# Engineering a nanobody against a helix-turn-helix protein

The target is a bacterial DNA-binding helix-turn-helix protein.

Target sequence: MEEPDYKTIGINIKIKRIRQGISQAKLAKLLGVSAAHLCNIENGKVKISLKMLYKLTGFFKCSLDDLLTV

Starting nanobody: QVQLQESGGGLVQAGGSLRLSCAASGYTRNIAKMGWYRQAPGKEREFVAAIEVLGSTKYADSVKGRFTISRDNAKNTVYLQMNSLKPEDTAVYYCAAITLYEGSYDRYWGQGTQVTVSS

This is the structural model for those sequences.
Amino acid sequence: MEEPDYKTIGINIKIKRIRQGISQAKLAKLLGVSAAHLCNIENGKVKISLKMLYKLTGFFKCSLDDLLTV
Amino acid sequence: QVQLQESGGGLVQAGGSLRLSCAASGYTRNIAKMGWYRQAPGKEREFVAAIEVLGSTKYADSVKGRFTISRDNAKNTVYLQMNSLKPEDTAVYYCAAITLYEGSYDRYWGQGTQVTVSS
């Protein structure tokens, strides 16, 4: 596995959120973070934590690889 | 399904160094964290060090400053560099891997490698 590209991770999260038809604000609430923090995650501006990746695999019903790579 | 194979254990004098390796094979793309635990005779297995897929590391207080965990992503291998070894570090060292898939957290163990530090 190549070193993670946080912009790629953010785009993958955004695509999965949009496909489920939920707002950034609603997903942030479900994840227990601020809307600003999620916005920064989706834009690749912050280093997402492993704990958050764990939550997202559960919420989106996807693999870790689905979030980390194209 | 992840398989883990440790290597690098052995007998070493106090103050010496050893480098442990753990090669992961099988379906490794969902590995979120790899690390090392150890178990001395008559004691519970204890955490030593871990490295996350995103690069974060963590160490037990008893090994901080002496042990360094690292990873070679191309080989799906983690290393534990053990310096300034003490007799108290004598144990079987186990590699562990954690995978994440659909909110599931699965743990895999290696067979263990013996480290013996003589005074």

All structures and binding changes described here are computed predictions, not laboratory measurements.

## Variant 1

The variant with L to W at position 100 is predicted to bind less tightly than the starting design. In the binder's CDR3, L100 rests against target L50, Y54 and L64 and forms a backbone hydrogen bond with L64. Tryptophan yields no reliable bound structure, perhaps because its rings are too bulky for this site.

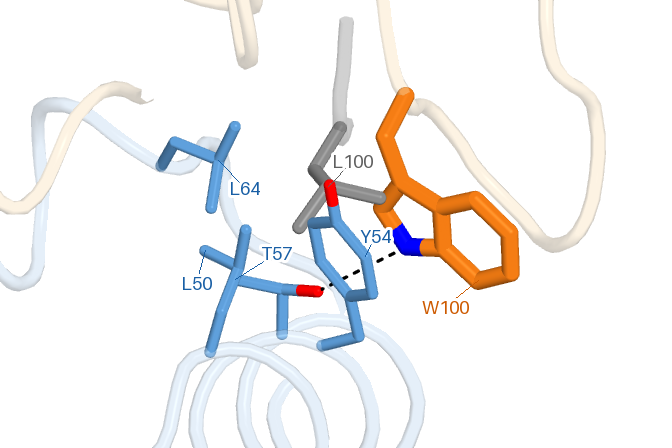
L to W at position 100, with the old side chain gray, the new one orange, and target L50, Y54, T57 and L64 blue. Only one of the repeated predictions is pictured each time, with dashes for its possible hydrogen bonds; the text counts only contacts that most of the models share.

## Variant 2

When S to R at position 104 is introduced, the modelled complex is tighter. Serine has no stable contact, and arginine only grazes target Y54. Binder framework residue N73 gains a hydrogen bond to the backbone of target M1, but the local contacts do not explain the improvement. This variant becomes the working design.

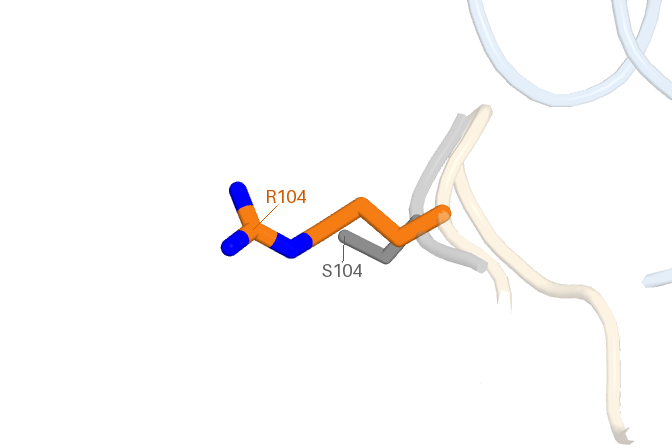
S to R at position 104, with no target residue near enough to show.

## Variant 3

With R to V at position 29 and E to Q at position 102, the predicted interaction is severely undermined. Binder R29, in CDR1, forms a salt bridge with target D65, while binder E102 lies against target K61 and C62. The variant cannot be placed with confidence. Both mutations remove a charge, and either could be responsible.

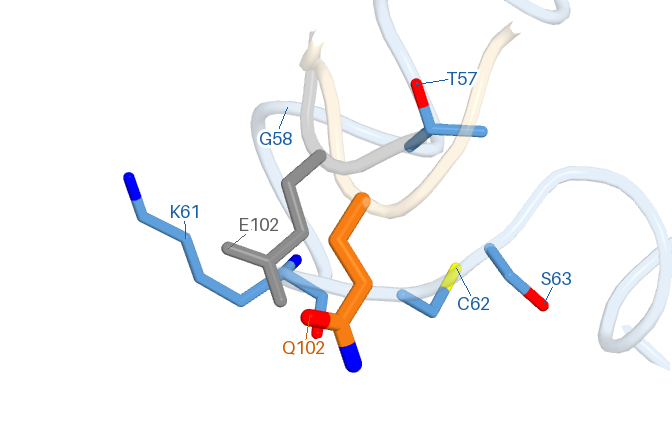
E to Q at position 102, overlaid on the earlier pose near target K61, C62 and S63.

## Variant 4

The variant with L to W at position 54 and E to T at position 102 is expected to bind far less tightly. Binder L54, in CDR2, sits among the nonpolar target residues P4, I48 and L53. No dependable complex emerges after mutation. Tryptophan may crowd this patch, although threonine could also contribute.

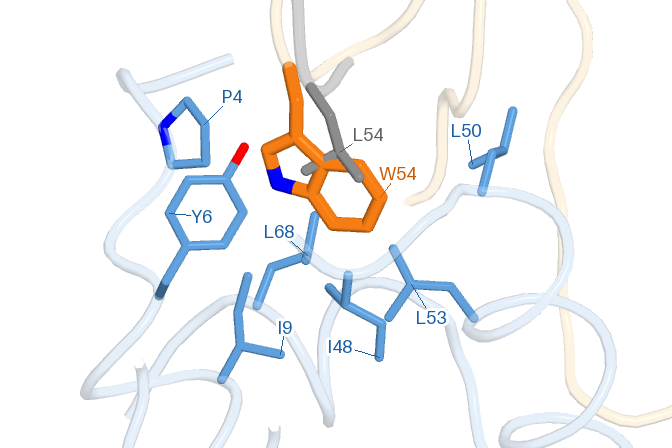
L to W at position 54, overlaid on the earlier pose near target P4, I48 and L53.

## Variant 5

When E to P at position 102 and Y to E at position 105 are introduced, the predicted complex is much weaker, and its geometry is uncertain. Proline could disrupt the backbone hydrogen bond between binder residue 102 and target C62. Glutamate at 105 removes an aromatic ring that leans on target Y54.

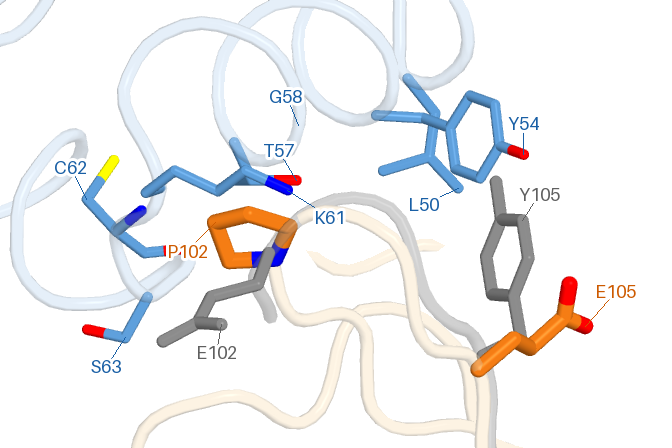
E to P at position 102 and Y to E at position 105, overlaid on the earlier pose near target Y54, K61 and C62.

## Variant 6

Owing to V to K at position 53 and Y to T at position 101, the modelled interaction is greatly weakened. Binder V53 touches target L68, and binder Y101 touches target S63. The variant has no convincing placement. A charge beside leucine and the loss of a broad ring are both plausible costs.

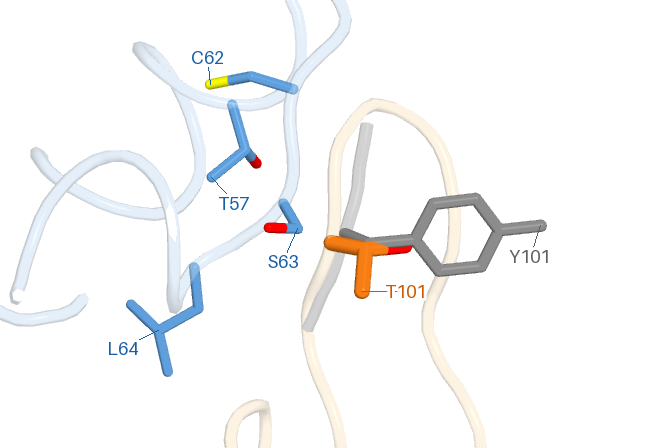
Y to T at position 101, overlaid on the earlier pose near target C62, S63 and L64.

## Variant 7

The variant with L to F at position 100 is predicted to bind less tightly. In the working design, leucine contacts target L53, Y54, T57 and L64. Phenylalanine keeps only Y54, loses the backbone bond to L64, and shifts the binder. Together with variant 1, this suggests that aromatic rings fit poorly here.

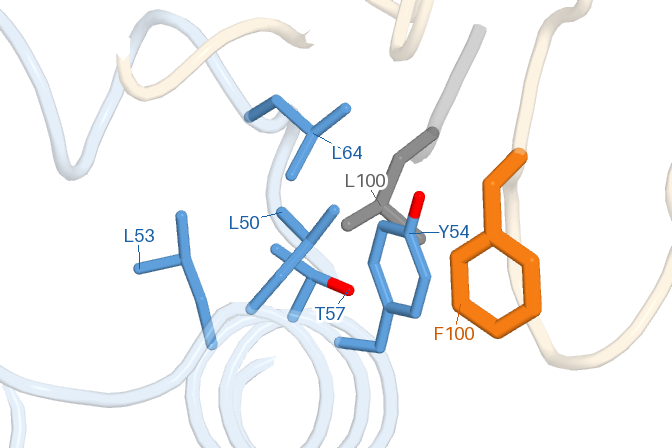
L to F at position 100, with target L53, Y54, T57 and L64.

## Variant 8

When V to Y at position 53 is introduced, the computed complex is weaker. Tyrosine retains target L68 and also reaches P4. However, binder L54 loses target I48 and L53, and binder N73 loses its hydrogen bond to target M1. The larger residue apparently gains contact at its neighbor's expense.

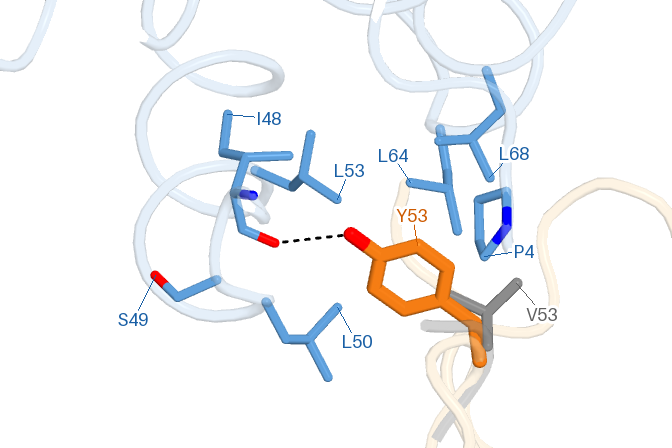
V to Y at position 53, with target P4, I48, L53 and L68.

## Variant 9

Because of L to A at position 54, the predicted interaction is sharply undermined, leaving no trustworthy bound arrangement. Alanine is probably too short to replace leucine against target P4, I48 and L53. This single mutation points to binder position 54 as an anchor.

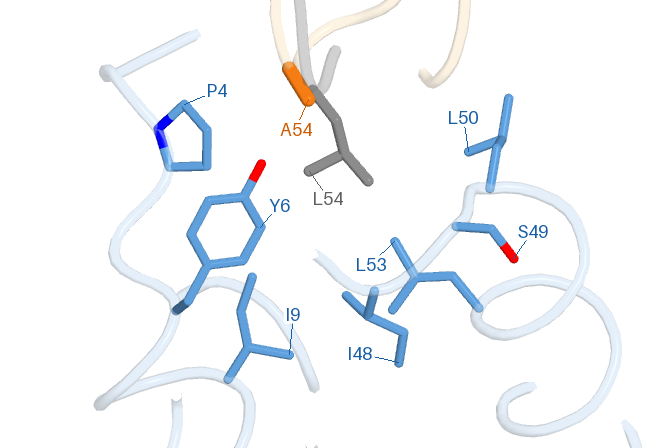
L to A at position 54, overlaid on the earlier pose near target P4, I48 and L53.

## Variant 10

The variant with N to K at position 30 is expected to bind less tightly. Asparagine hydrogen-bonds to the backbone of target L64 and D65, whereas lysine merely rests against target S63. Binder L100 also loses target L53. A short amide seems better matched to this backbone than a long, charged chain.

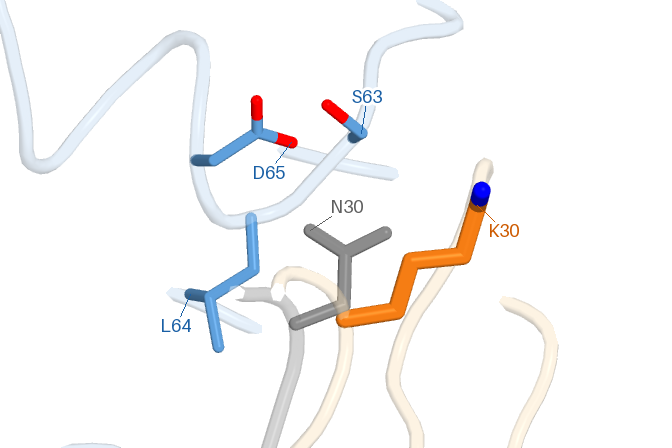
N to K at position 30, with target S63, L64 and D65.

## Variant 11

When R to F at position 29 and E to D at position 102 are introduced, the modelled complex is far weaker and cannot be reliably arranged. Phenylalanine cannot form the salt bridge to target D65. Aspartate keeps its charge but has less reach toward target K61, so both mutations remain suspects.

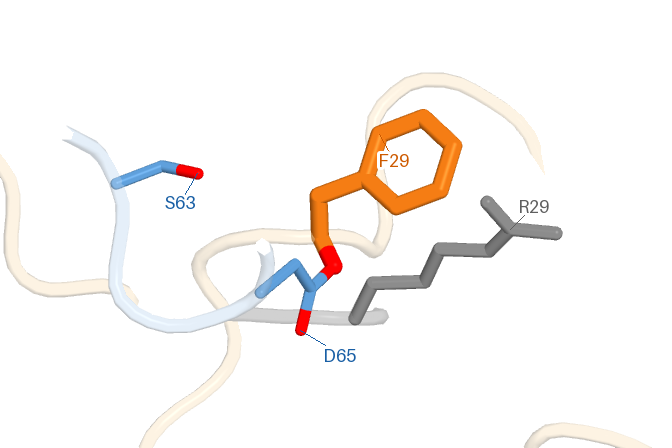
R to F at position 29, with target S63 and D65.

## Variant 12

The variant with L to A at position 54 and Y to I at position 101 is predicted to bind much less tightly, with no clear binding mode. Isoleucine replaces the ring beside target S63, but the alanine mutation is already very costly alone, so little can be learned about position 101.

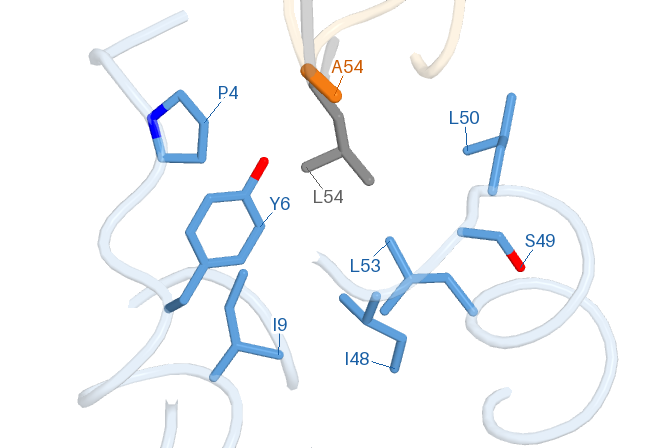
L to A at position 54, overlaid on the earlier pose near target P4, I48 and L53.

## Variant 13

With L to G at position 54, the computed interaction is badly undermined, and the binder's placement becomes uncertain. Glycine offers no side chain to target P4, I48 and L53. As with alanine, the likely problem is an unfilled hydrophobic patch.

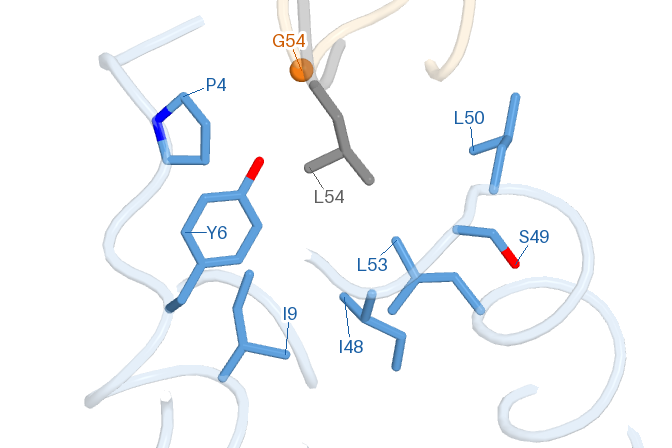
L to G at position 54, overlaid on the earlier pose near target P4, I48 and L53.

## Variant 14

When L to M at position 54 is introduced, the predicted complex is tighter. Methionine keeps target P4, I48 and L53 and extends to Y6, I9 and K47. Binder S56 gains a hydrogen bond to target K47, although binder N73 releases target M1.

A long, flexible, unbranched side chain seems to fill this patch better than leucine, without the rigid bulk of tryptophan. The working design now carries M54 and R104.

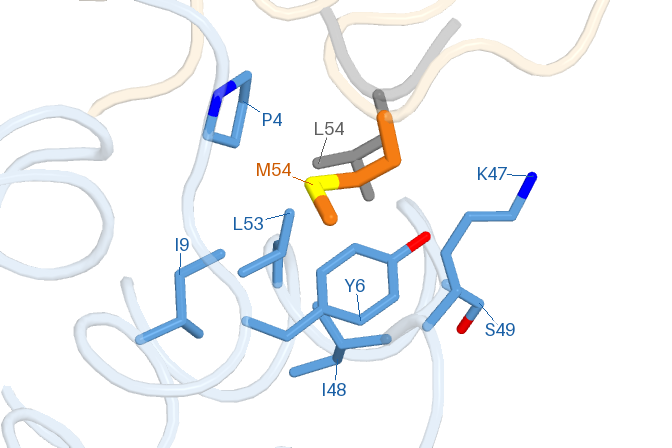
L to M at position 54, with target P4, Y6, I9, K47, I48 and L53.

## Variant 15

Owing to M to L at position 54 and E to R at position 102, the modelled interaction is weakened. Leucine gives up target I9 and K47, and binder S56 loses its hydrogen bond. Arginine preserves glutamate's contacts with target K61 and C62, so undoing the methionine gain may be explanation enough.

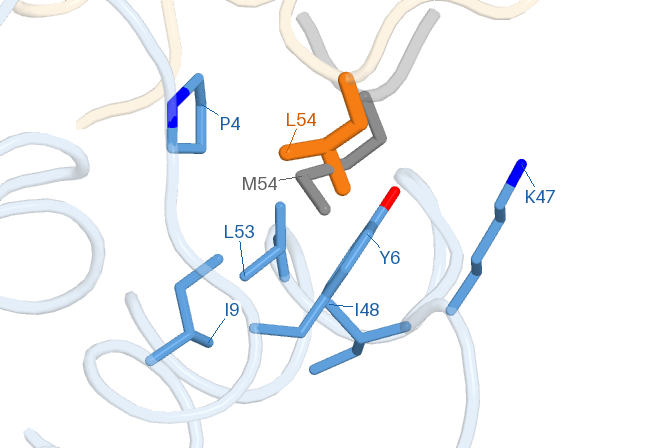
M to L at position 54, with target Y6, I9, K47 and I48.

## Variant 16

The variant with M to L at position 54 and Y to R at position 105 is expected to bind less tightly. Leucine again misses target I9 and K47. Arginine still touches target Y54, while binder L100 trades target L53 and T57 for L50. The effects of the mutations cannot be separated.

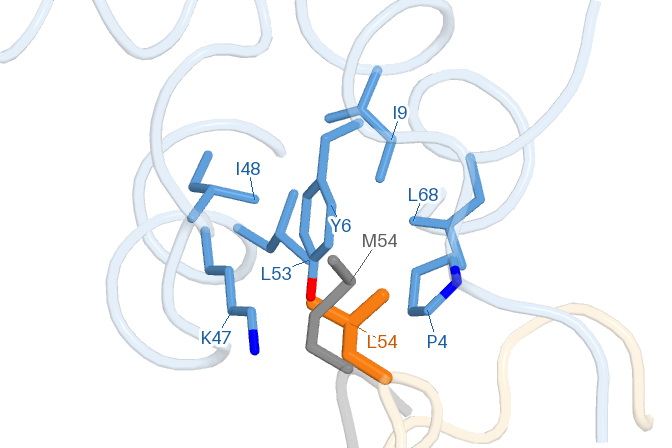
M to L at position 54, with target P4, I9, K47 and L53.

## Variant 17

When N to S at position 30 and E to R at position 102 are introduced, the predicted complex is much weaker. Serine only brushes target S63 and L64, without asparagine's hydrogen bonds. Arginine retains the old contacts and adds a bond to the backbone of target K61. Elsewhere, binder L100 loses its backbone bond, and binder M54 and S56 lose target K47, suggesting a widespread loosening.

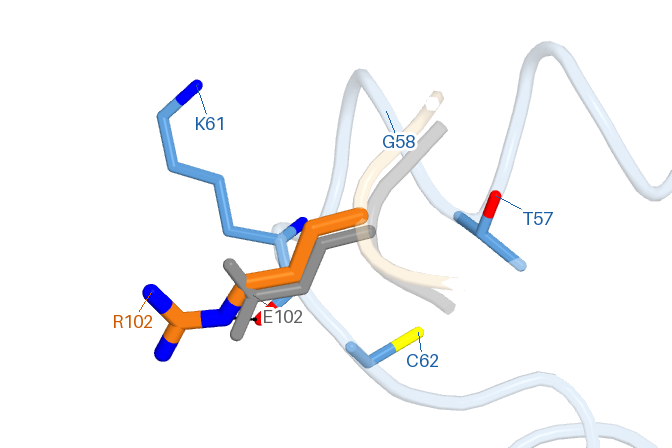
E to R at position 102, with target T57, G58, K61 and C62.

## Variant 18

With K to E at position 33 and Y to F at position 105, the computed interaction is reinforced. Lysine only skims target L50, and glutamate has no lasting contact. Phenylalanine stays against target Y54, so that contact does not need tyrosine's hydroxyl.

Binder N73 now meets target M1 and E2 and forms a backbone hydrogen bond with M1. The benefit may therefore be indirect, and neither mutation can be credited alone. Both join the working design.

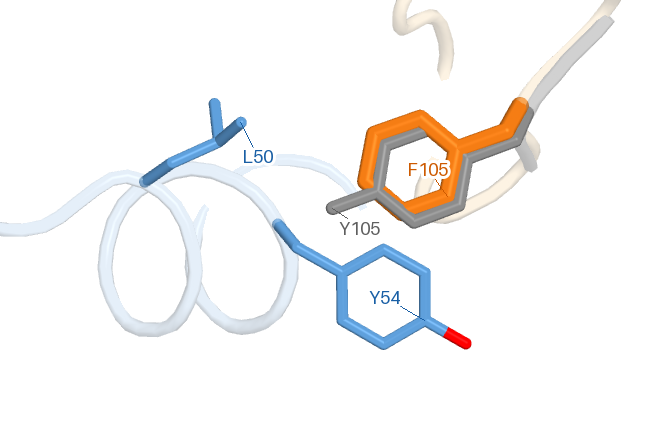
Y to F at position 105, with target L50 and Y54.

## Variant 19

The variant with M to L at position 54 and E to R at position 102 is predicted to bind far less tightly than the new working design. Leucine loses target Y6, I9 and K47, while arginine keeps target K61 and C62. Binder N30, S56 and N73 lose hydrogen bonds to target D65, K47 and M1, respectively. The same pair costs less in variant 15, suggesting that its effect depends on the surrounding sequence.

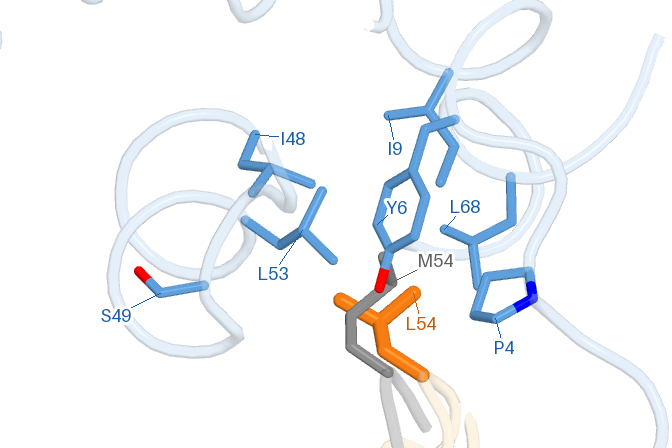
M to L at position 54, with target P4, Y6, I9, I48 and L53.

## The final design

Variant 18 is the best overall, with much better predicted binding than the starting nanobody. It carries K to E at position 33, L to M at position 54, S to R at position 104 and Y to F at position 105.

Final sequence: QVQLQESGGGLVQAGGSLRLSCAASGYTRNIAEMGWYRQAPGKEREFVAAIEVMGSTKYADSVKGRFTISRDNAKNTVYLQMNSLKPEDTAVYYCAAITLYEGRFDRYWGQGTQVTVSS

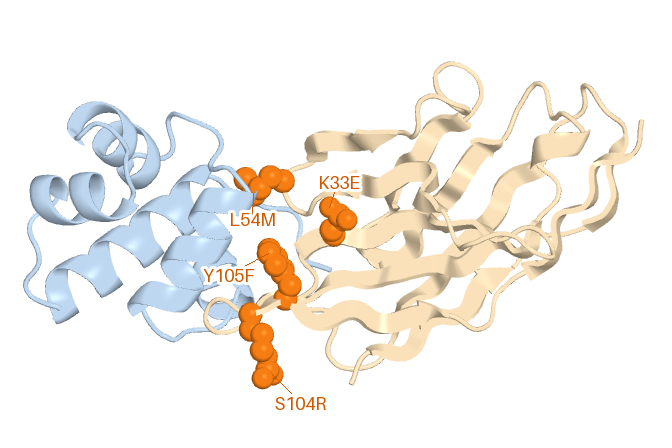
The final complex, with the target pale blue, the binder pale orange and the mutated side chains as orange spheres.

## What this target wants from a binder

The predictions favor well-fitted nonpolar anchors. At binder position 54, methionine best fills the patch around target P4, Y6, I9, I48 and L53. At binder position 100, leucine suits the helical surface of target L53, Y54, T57 and L64, with binder F105 also covering target Y54.

Around these anchors, they favor keeping the polar contacts: binder N30 with the backbone of target L64 and D65, and the backbones of binder residues 100 and 102 with target L64 and C62. Binder R29, Y101 and E102 are sensible to retain, although they are changed only alongside other mutations. Binder R104 and the pairing of E33 with F105 are favored for less clear reasons.

The predictions argue against alanine or glycine at binder position 54, aromatic rings at 100, tyrosine at 53 and lysine at 30.